The binder covers a patch of a SnoaL-like domain protein from Caballeronia where a helix, several strands and their connecting loops meet. This surface mixes aromatic and aliphatic side chains with exposed backbone and scattered charges. All structures and effects described here come from computation, and none has been confirmed by experiment.

Target sequence: MNIQRSQKTLASLIAAVILSAAHLPAHAAATHEFTDKDRQEVKDVFLRQAAAATAHDIVAFEGVFASAPAGQPDPVVLVARPYRFWGKPALIAHFKETFKGVWKFNPNVDSIKIIPLTADVAQLYAETQITGGPLDVPSKAAPYLVYEVAVRTAEGWRIAAIVPLAAQAQ

Starting binder sequence: MDDDERARELIRRMREVVENEDLDIDRLVDLYEQSLDVAKRMKNKRLKAALLDALADVLMMALFGPYDELMRRIRRRR

The predicted pose of the binder on its target:
């Protein structure tokens, strides 16, 4: 399922996450509101994504993405201009190949915007310098507008969607 | 055609690929291999840098598309 079915899929993920969060320790009062602590945690999981990608740490990188709840579709997507990766296995297979070359994912921390949609779903935007390519061609950084969706899970906030848009040179 | 003329033609083709987002895998393999082959022989350092920069732009665009298959094909040819 992708962005076009987002209301039903997100509602299902939100319901599952909300029910799971209701079983968290008695101190999890934030499951029904999005707090400054949640904002920091969304920022932190994104920065862990960036650090893991730049380090080519595929295990840490995979760990930042949401897992499919039992009996539900895999929520993870990466959508770029003509290219789409549906599900976490496809996304990870791509980055295993990318990590064999040059790959750096360097967000401008001051550009990060986090906009909650619900207590358990947030949008993230970051201006990011991406360097990538094979080792035998000199690589260069290019500017990207990176949009992501983060979801609250029983394991904490996780990334569910990535849309990396090349910043257009006019 | 000498190497400088070939490099200018390859640059033009790669700029068209980027402009049109024409990520045909056979064309990408061809552009990759021809550009690196020409670059090995070039003495014009400024034009060589421009050639490799144009190739880097194509490869950057491919990263979210056919890059995985491109690299598999190039590695098989070694």
């Amino acid at each position: 399922m992708n962005i076009q079915r987002s209301q039903k899929t997100l509602a299902s993920l939100i319901a599952a996450v909300i029910l799971s969060a209701a079983h968290l320790p008695a101190h999890a009062a934030a499951t029904h509101e999005f707090t400054d602590k949640d904002r920091q945690e969304v920022k932190d999981v994104f920065l862990r994504q960036a650090a893991a990608a730049t380090a080519h740490d595929i295990v840490a990188f995979e760990g930042v993405f949401a897992s499919a709840p039992a009996g539900q579709p895999d929520p993870v997507v990466l959508v770029a201009r003509p290219y789409r990766f549906w599900g976490k296995p496809a996304l990870i297979a791509h980055f295993k190949e990318t990590f064999k070359g040059v790959w750096k994912f360097n967000p401008n921390v001051d550009s990060i915007k986090i906009i909650p949609l619900t207590a358990d779903v947030a949008q993230l935007y970051a201006e990011t310098q991406i360097t990538g390519g094979p080792l035998d061609v000199p690589s260069k950084a290019a500017p990207y507008l990176v949009y992501e969706v983060a979801v609250r899970t029983a394991e904490g906030w996780r990334i569910a969607a990535i849309v990396p848009l090349a910043a257009q040179a006019q | 055609m000498d190497d400088d003329e070939r490099a200018r033609e390859l640059i033009r083709r790669m700029r068209e690929v980027v402009e049109n987002e024409d990520l045909d895998i056979d064309r990408l393999v061809d552009l990759y291999e021809q550009s690196l082959d020409v670059a090995k022989r070039m003495k014009n350092k400024r034009l060589k840098a421009a050639l490799l920069d144009a190739l880097a732009d194509v490869l950057m665009m491919a990263l979210f598309g056919p890059y995985d298959e491109l690299m598999r094909r190039i590695r098989r040819r070694r």

The helical binder lays M60, L63 and F64 of its third helix against the target's strands, around I130, W103 and Y144. Its fourth helix faces the target helix bearing H94 and E97, and its second helix reaches the target loop around D136. Each design below mutates the running best, which is initially the starting binder.

## Design 1: L36K, M60Y, R76E

The predicted binding call for L36K, M60Y and R76E together is a gain. Y60 keeps the methionine's contacts with target I130, T131, A142 and Y144, extends to G132, K140 and A141, and hydrogen bonds to the backbone of I130 and A142. A tyrosine can both cover a broad surface and satisfy exposed polar groups.

K36 trades a hydrophobic contact with target V137 for a salt bridge and a backbone hydrogen bond to D136. Position 76 has no steady target contact before or after. The changes at 36 and 60 are plausible contributors, though neither is isolated. All three mutations carry forward.

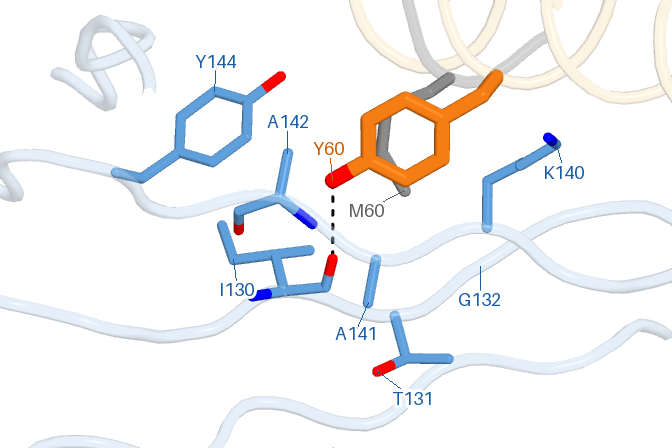
M60Y beside target I130, A142 and Y144, with the old side chain in gray, the new one in orange and target residues in blue. These views use one predicted model apiece and draw its polar contacts as dashes; the description keeps to bonds found in a majority of the models.

## Design 2: E21D, F64L

Per the model, E21D with F64L probably lowers affinity sharply. D21, in a binder loop, preserves the salt bridge to target R81. F64 lies against target W103, I130 and Y144, but leucine retains only Y144, making the lost ring the likelier cause. Neither mutation is kept.

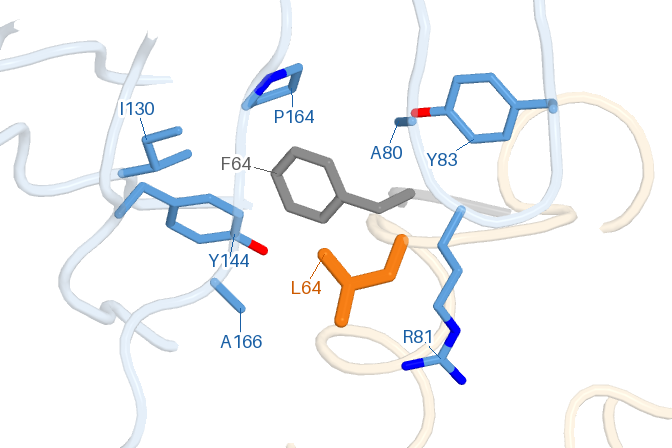
F64L near target A80, I130 and Y144.

## Design 3: A56Q

When A56Q is introduced into the running best, predicted binding declines steeply. A56, on the third helix, nestles against target V137, P138 and K140. Glutamine hydrogen bonds to the P138 backbone and touches S139 and K140, but binder Y60 loses target G132, K140 and A141. The longer side chain appears to disturb its neighbor's fit, at a cost that the new bond cannot repay. Alanine stays.

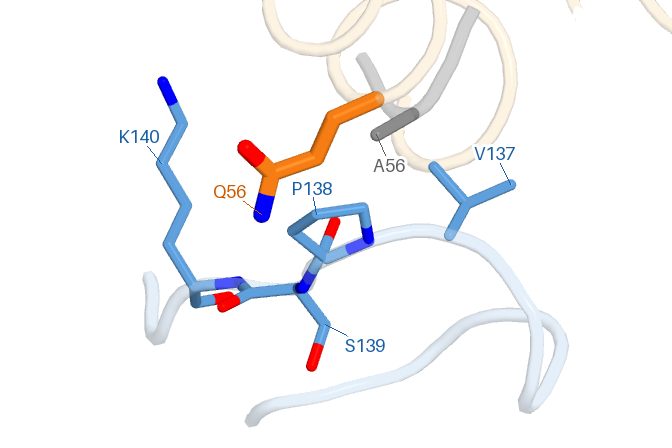
A56Q with target V137, P138, S139 and K140.

## Design 4: Y60V

The computed call for Y60V is a large loss. Valine touches only target G132 and Y144, giving up the tyrosine's backbone hydrogen bonds and most of its packing. A short, branched side chain seemingly cannot span these strands, so Y60 remains.

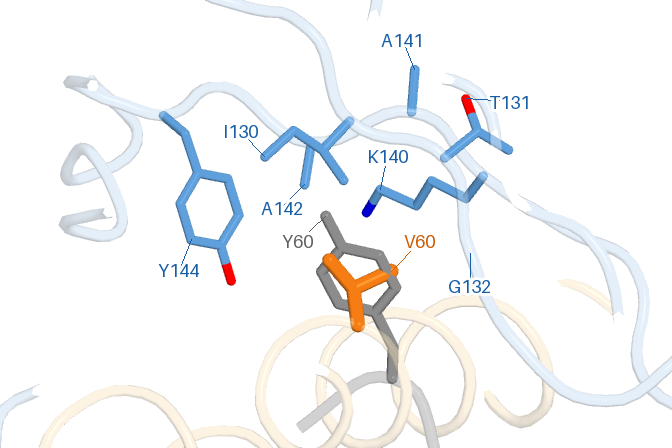
Y60V among target I130, G132, A142 and Y144.

## Design 5: E21I, F64Q, D68I

The model suggests that E21I, F64Q and D68I together greatly weaken affinity. The complex cannot be placed reliably, so the new contacts are unknown. The mutations remove the acid that pairs with target R81, put a polar amide into the hydrophobic site by target W103, and remove the side chain that hydrogen bonds to target H94. Their effects cannot be separated, and all are dropped.

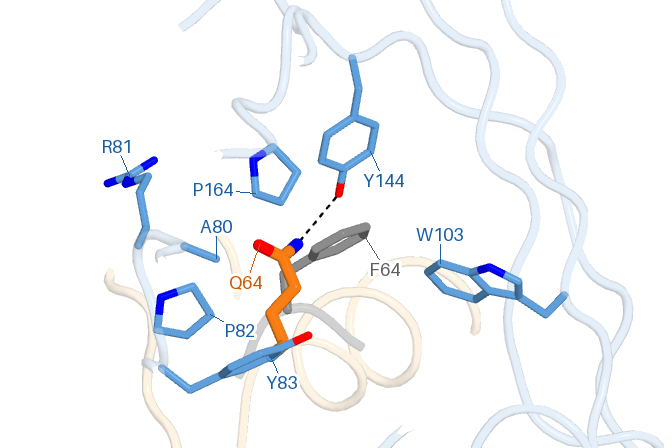
F64Q near target A80, W103 and Y144.

## Design 6: E21D, Y60F, F64Y

With E21D, Y60F and F64Y in the running best, predicted binding falls markedly. D21 again pairs with target R81. F60 lacks the hydroxyl and loses the backbone hydrogen bonds, along with packing against target I130 and T131. Y64 keeps target W103 and Y144 and adds A80 and P164, but leaves I130.

Both positions remain aromatic, so rings alone do not seem sufficient. The hydroxyl may be missed at 60, unwelcome at 64, or both. The running best is unchanged.

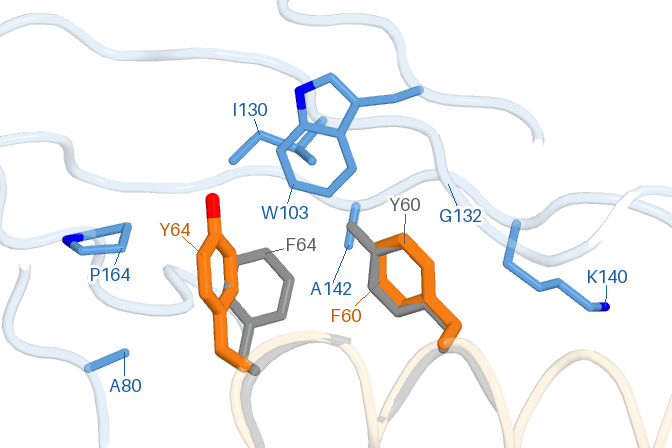
Y60F and F64Y with target A80, W103, I130 and A142.

## Design 7: D68K

For D68K, the predicted call is a gain. On the fourth helix, D68 hydrogen bonds to target H94 but also sits against the acidic E97. Lysine gives up those contacts and rests on target A93. Meanwhile, binder L63 gains a backbone hydrogen bond to H94, and both L63 and Y67 gain contact with target T98.

Removing a negative charge beside E97 may let the binder settle better against this helix, even without a new salt bridge. D68K joins the running best.

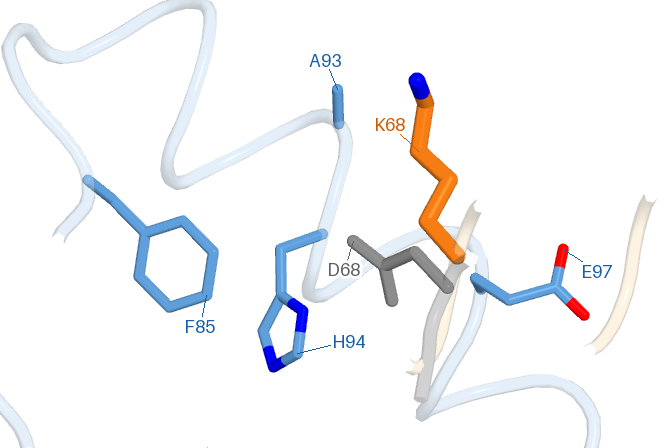
D68K alongside target A93, H94 and E97.

## Design 8: L23Y, L52Y, Y60D

According to the model, L23Y, L52Y and Y60D probably reduce affinity severely. No dependable binding arrangement emerges. Beforehand, L23 contacts target P82 and L52 only grazes V137 and P138. Replacing the broad ring at 60 with a short, charged group is a likely liability, given Design 4, though the added tyrosines could also interfere. None is retained.

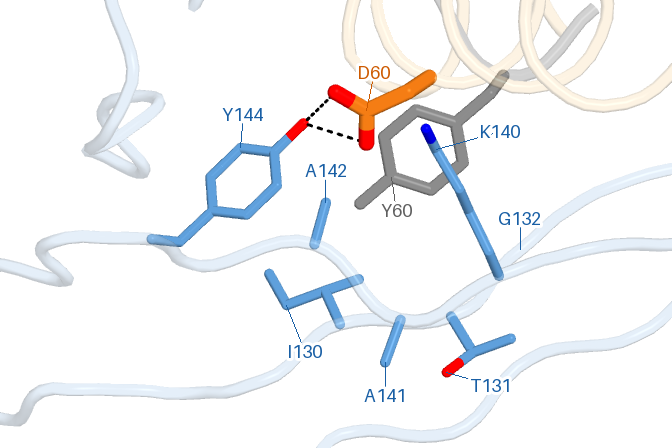
Y60D near target I130, K140, A142 and Y144.

## Design 9: R75F

When R75F enters the running best, expected binding drops sharply. R75, on the fourth helix, forms a salt bridge with target E97 while lying near the like-charged K100. Phenylalanine removes both attraction and repulsion, and the binder's placement becomes uncertain. The salt bridge probably outweighs the repulsion, and a hydrophobic ring is a poor match for this charged spot. R75 stays.

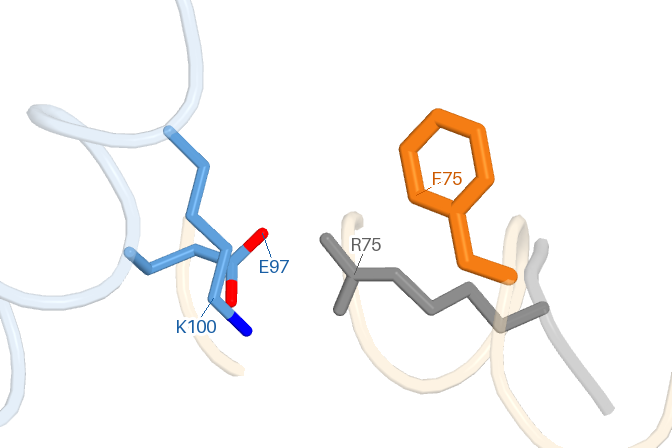
R75F, laid onto the earlier design's pose, with target E97 and K100.

## Design 10: L63S, K68L

The modelled call for L63S with K68L is a heavy loss. S63 keeps the backbone hydrogen bond to target H94 but loses the leucine's packing against T98, W103 and G132. Binder Y60 also loses target I130. L68 still touches target A93 and adds E97, though it carries no complementary charge. Lost hydrophobic bulk at 63 is a reasonable but unisolated explanation, and both mutations are discarded.

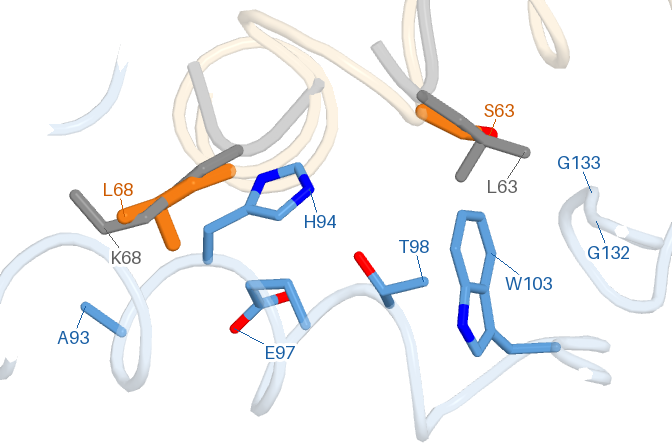
L63S and K68L with target A93, H94, E97, T98 and W103.

## Design 11: A56D, L63T, F64V

Per the model, A56D, L63T and F64V probably cut affinity drastically. The prediction yields no trustworthy pose. Aspartate brings charge into the close fit by target P138, while threonine and valine shrink the side chains that meet target W103. Both are also beta-branched, which helices tend to disfavor. Any of these changes could contribute, and none carries forward.

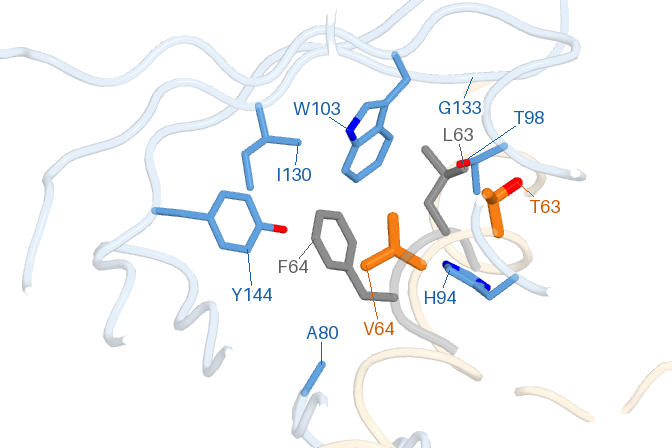
F64V and L63T, laid onto the earlier design's pose, near target T98, W103, I130 and Y144.

## Design 12: F64L

When F64L alone is introduced, predicted binding declines greatly. In the running best, F64 contacts target A80, W103, I130 and Y144, whereas the leucine variant has no well-defined pose. This isolates a change suspected in Design 2 and suggests that the site needs the size and flat face of a ring as well as hydrophobicity. F64 is kept.

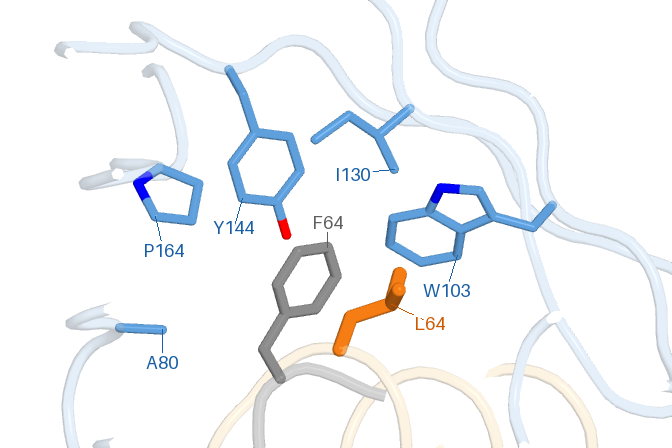
F64L, laid onto the earlier design's pose, among target A80, W103, I130 and Y144.

## Design 13: L55N, K68R

The predicted call for L55N with K68R is a large loss. The model cannot settle on how this variant docks. Asparagine replaces the leucine that touches target V137 with a polar residue less suited to a helix. Arginine preserves the charge at 68 but brings a bulkier tip to the spot by target A93. The cause remains unresolved, and both are dropped.

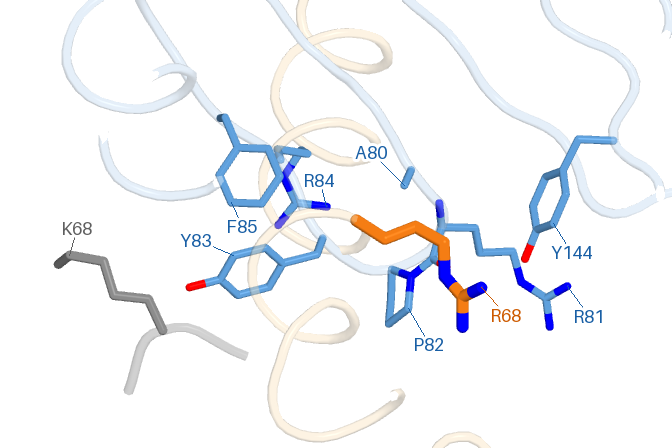
K68R, laid onto the earlier design's pose, with target R81, Y83, R84 and F85.

## Design 14: E21R, L59V, Y60F

The model indicates that E21R, L59V and Y60F probably lower affinity. R21 turns the salt bridge with target R81 into a meeting of like charges. V59 keeps target P134 but no longer reaches V137. F60 again lacks the backbone hydrogen bonds and now contacts only target K140, A142 and Y144. Each mutation gives something up, so no single one can be blamed. The running best stands.

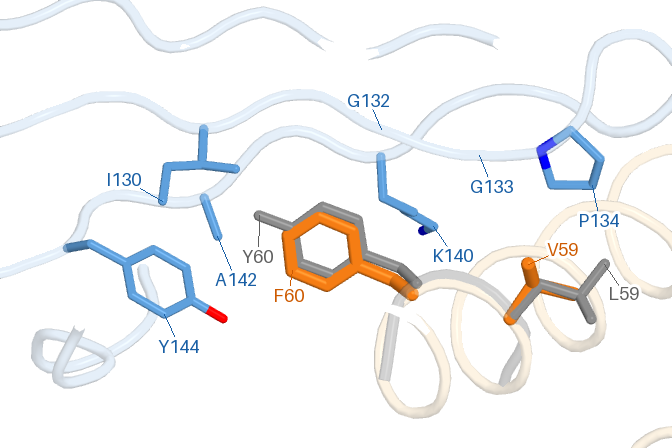
Y60F and L59V near target P134, K140, A142 and Y144.

## Design 15: F64H, P66H, R75K

Once F64H, P66H and R75K are introduced, computed binding declines steeply. The binder's position is too uncertain to assign contacts. Histidine is a smaller, more polar ring at 64, and at 66 it replaces a rigid loop proline that touches target Y83. Lysine keeps the charge at 75 but has less reach toward target E97. All are possible costs, and the set is rejected.

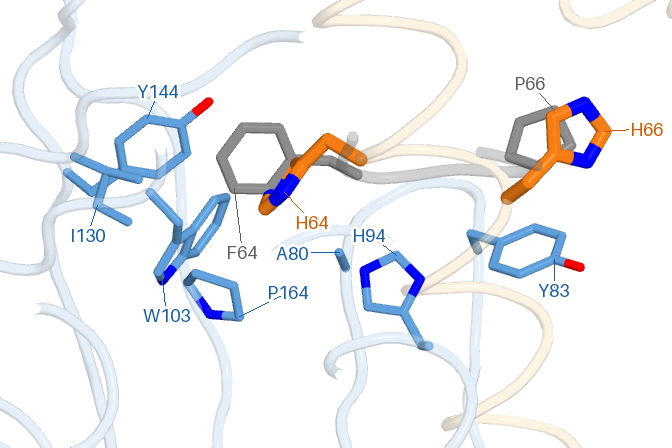
F64H and P66H, laid onto the earlier design's pose, near target Y83, W103 and Y144.

## Design 16: E21M, L59M

The predicted binding call for E21M with L59M is a gain. M21 exchanges the salt bridge to target R81 for packing against R81 and P82. M59 touches target P134 and V137, just as leucine does. Flexible methionines may mold well to these loops, and an exposed salt bridge is often worth little.

Elsewhere, binder K68 gains target E97, while A56 loses target V137 and Y60 loses A141 and its hydrogen bond to A142. These mixed changes do not clearly explain the gain or single out either mutation. Both carry forward.

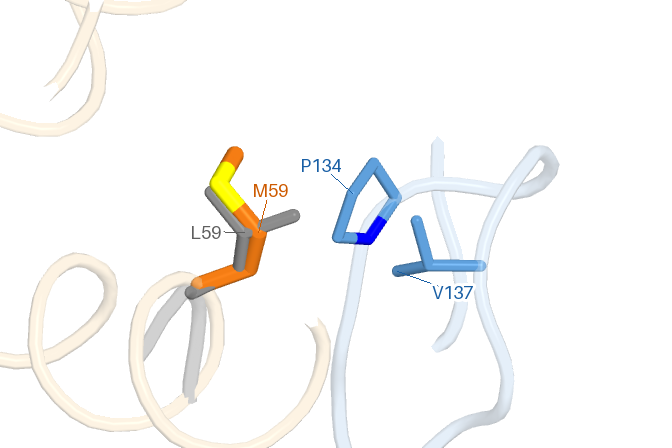
L59M against target P134 and V137.

## Design 17: F64L

Per the model, F64L in this updated background probably lowers affinity sharply. Leucine touches target A80 and P164 but loses W103, I130 and Y144. Binder L63 also loses target T98, and binder R78 loses a salt bridge to target D136. As in Design 12, the ring appears to help seat the wider interface. F64 remains.

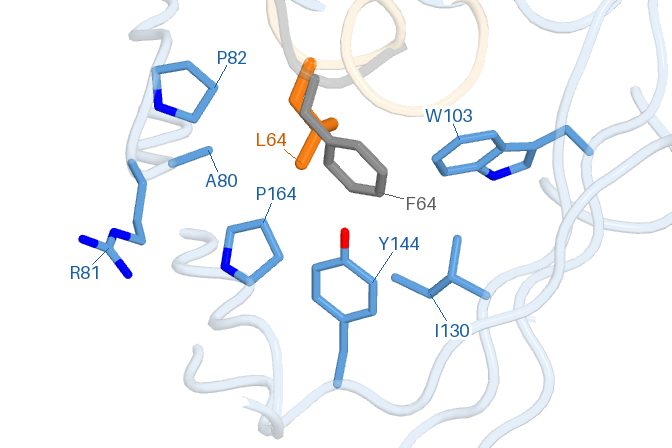
F64L with target A80, W103, I130, Y144 and P164.

## The resulting binder

Design 16 is the overall best, carrying E21M, L36K, L59M, M60Y, D68K and R76E. Its predicted binding is far better than that of the starting binder, and its interface is modelled with confidence.

Final binder sequence: MDDDERARELIRRMREVVENMDLDIDRLVDLYEQSKDVAKRMKNKRLKAALLDALADVMYMALFGPYKELMRRIRERR

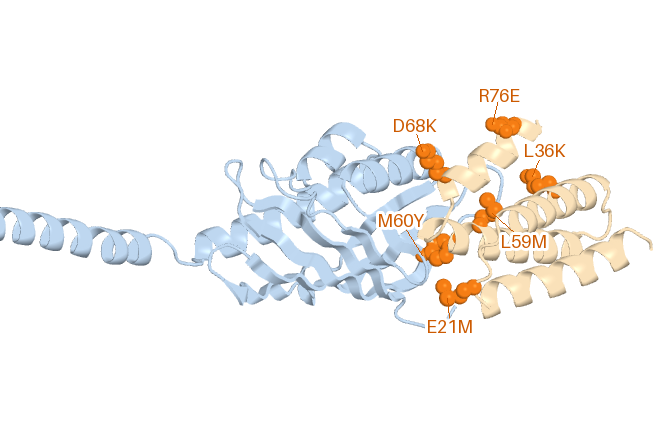
The final complex, with the target in pale blue, the binder in pale orange and side chains that differ from the start as orange spheres.

## What this target wants

The predictions favor an interface built on the binder's third helix. Tyrosine at 60 spans the target's strands and hydrogen bonds to the I130 backbone, phenylalanine at 64 fits among target W103, I130 and Y144, and a small alanine at 56 appears to leave room for Y60. With less direct evidence, they favor hydrophobic side chains at 55, 59 and 63, and accommodate methionine at 21 against target R81 and P82.

Around this center, the predictions favor positive charges near the target's acids: K68 and R75 by E97, and K36 and R78 by D136. Binder D53 and D57 pair with target K140, although they are never varied.

The clearest things to avoid are shrinking the rings at 60 or 64, placing a long side chain at 56, returning aspartate to 68 and replacing R75 with a hydrophobic ring. In these models, a new hydrogen bond does not make up for disturbed central packing.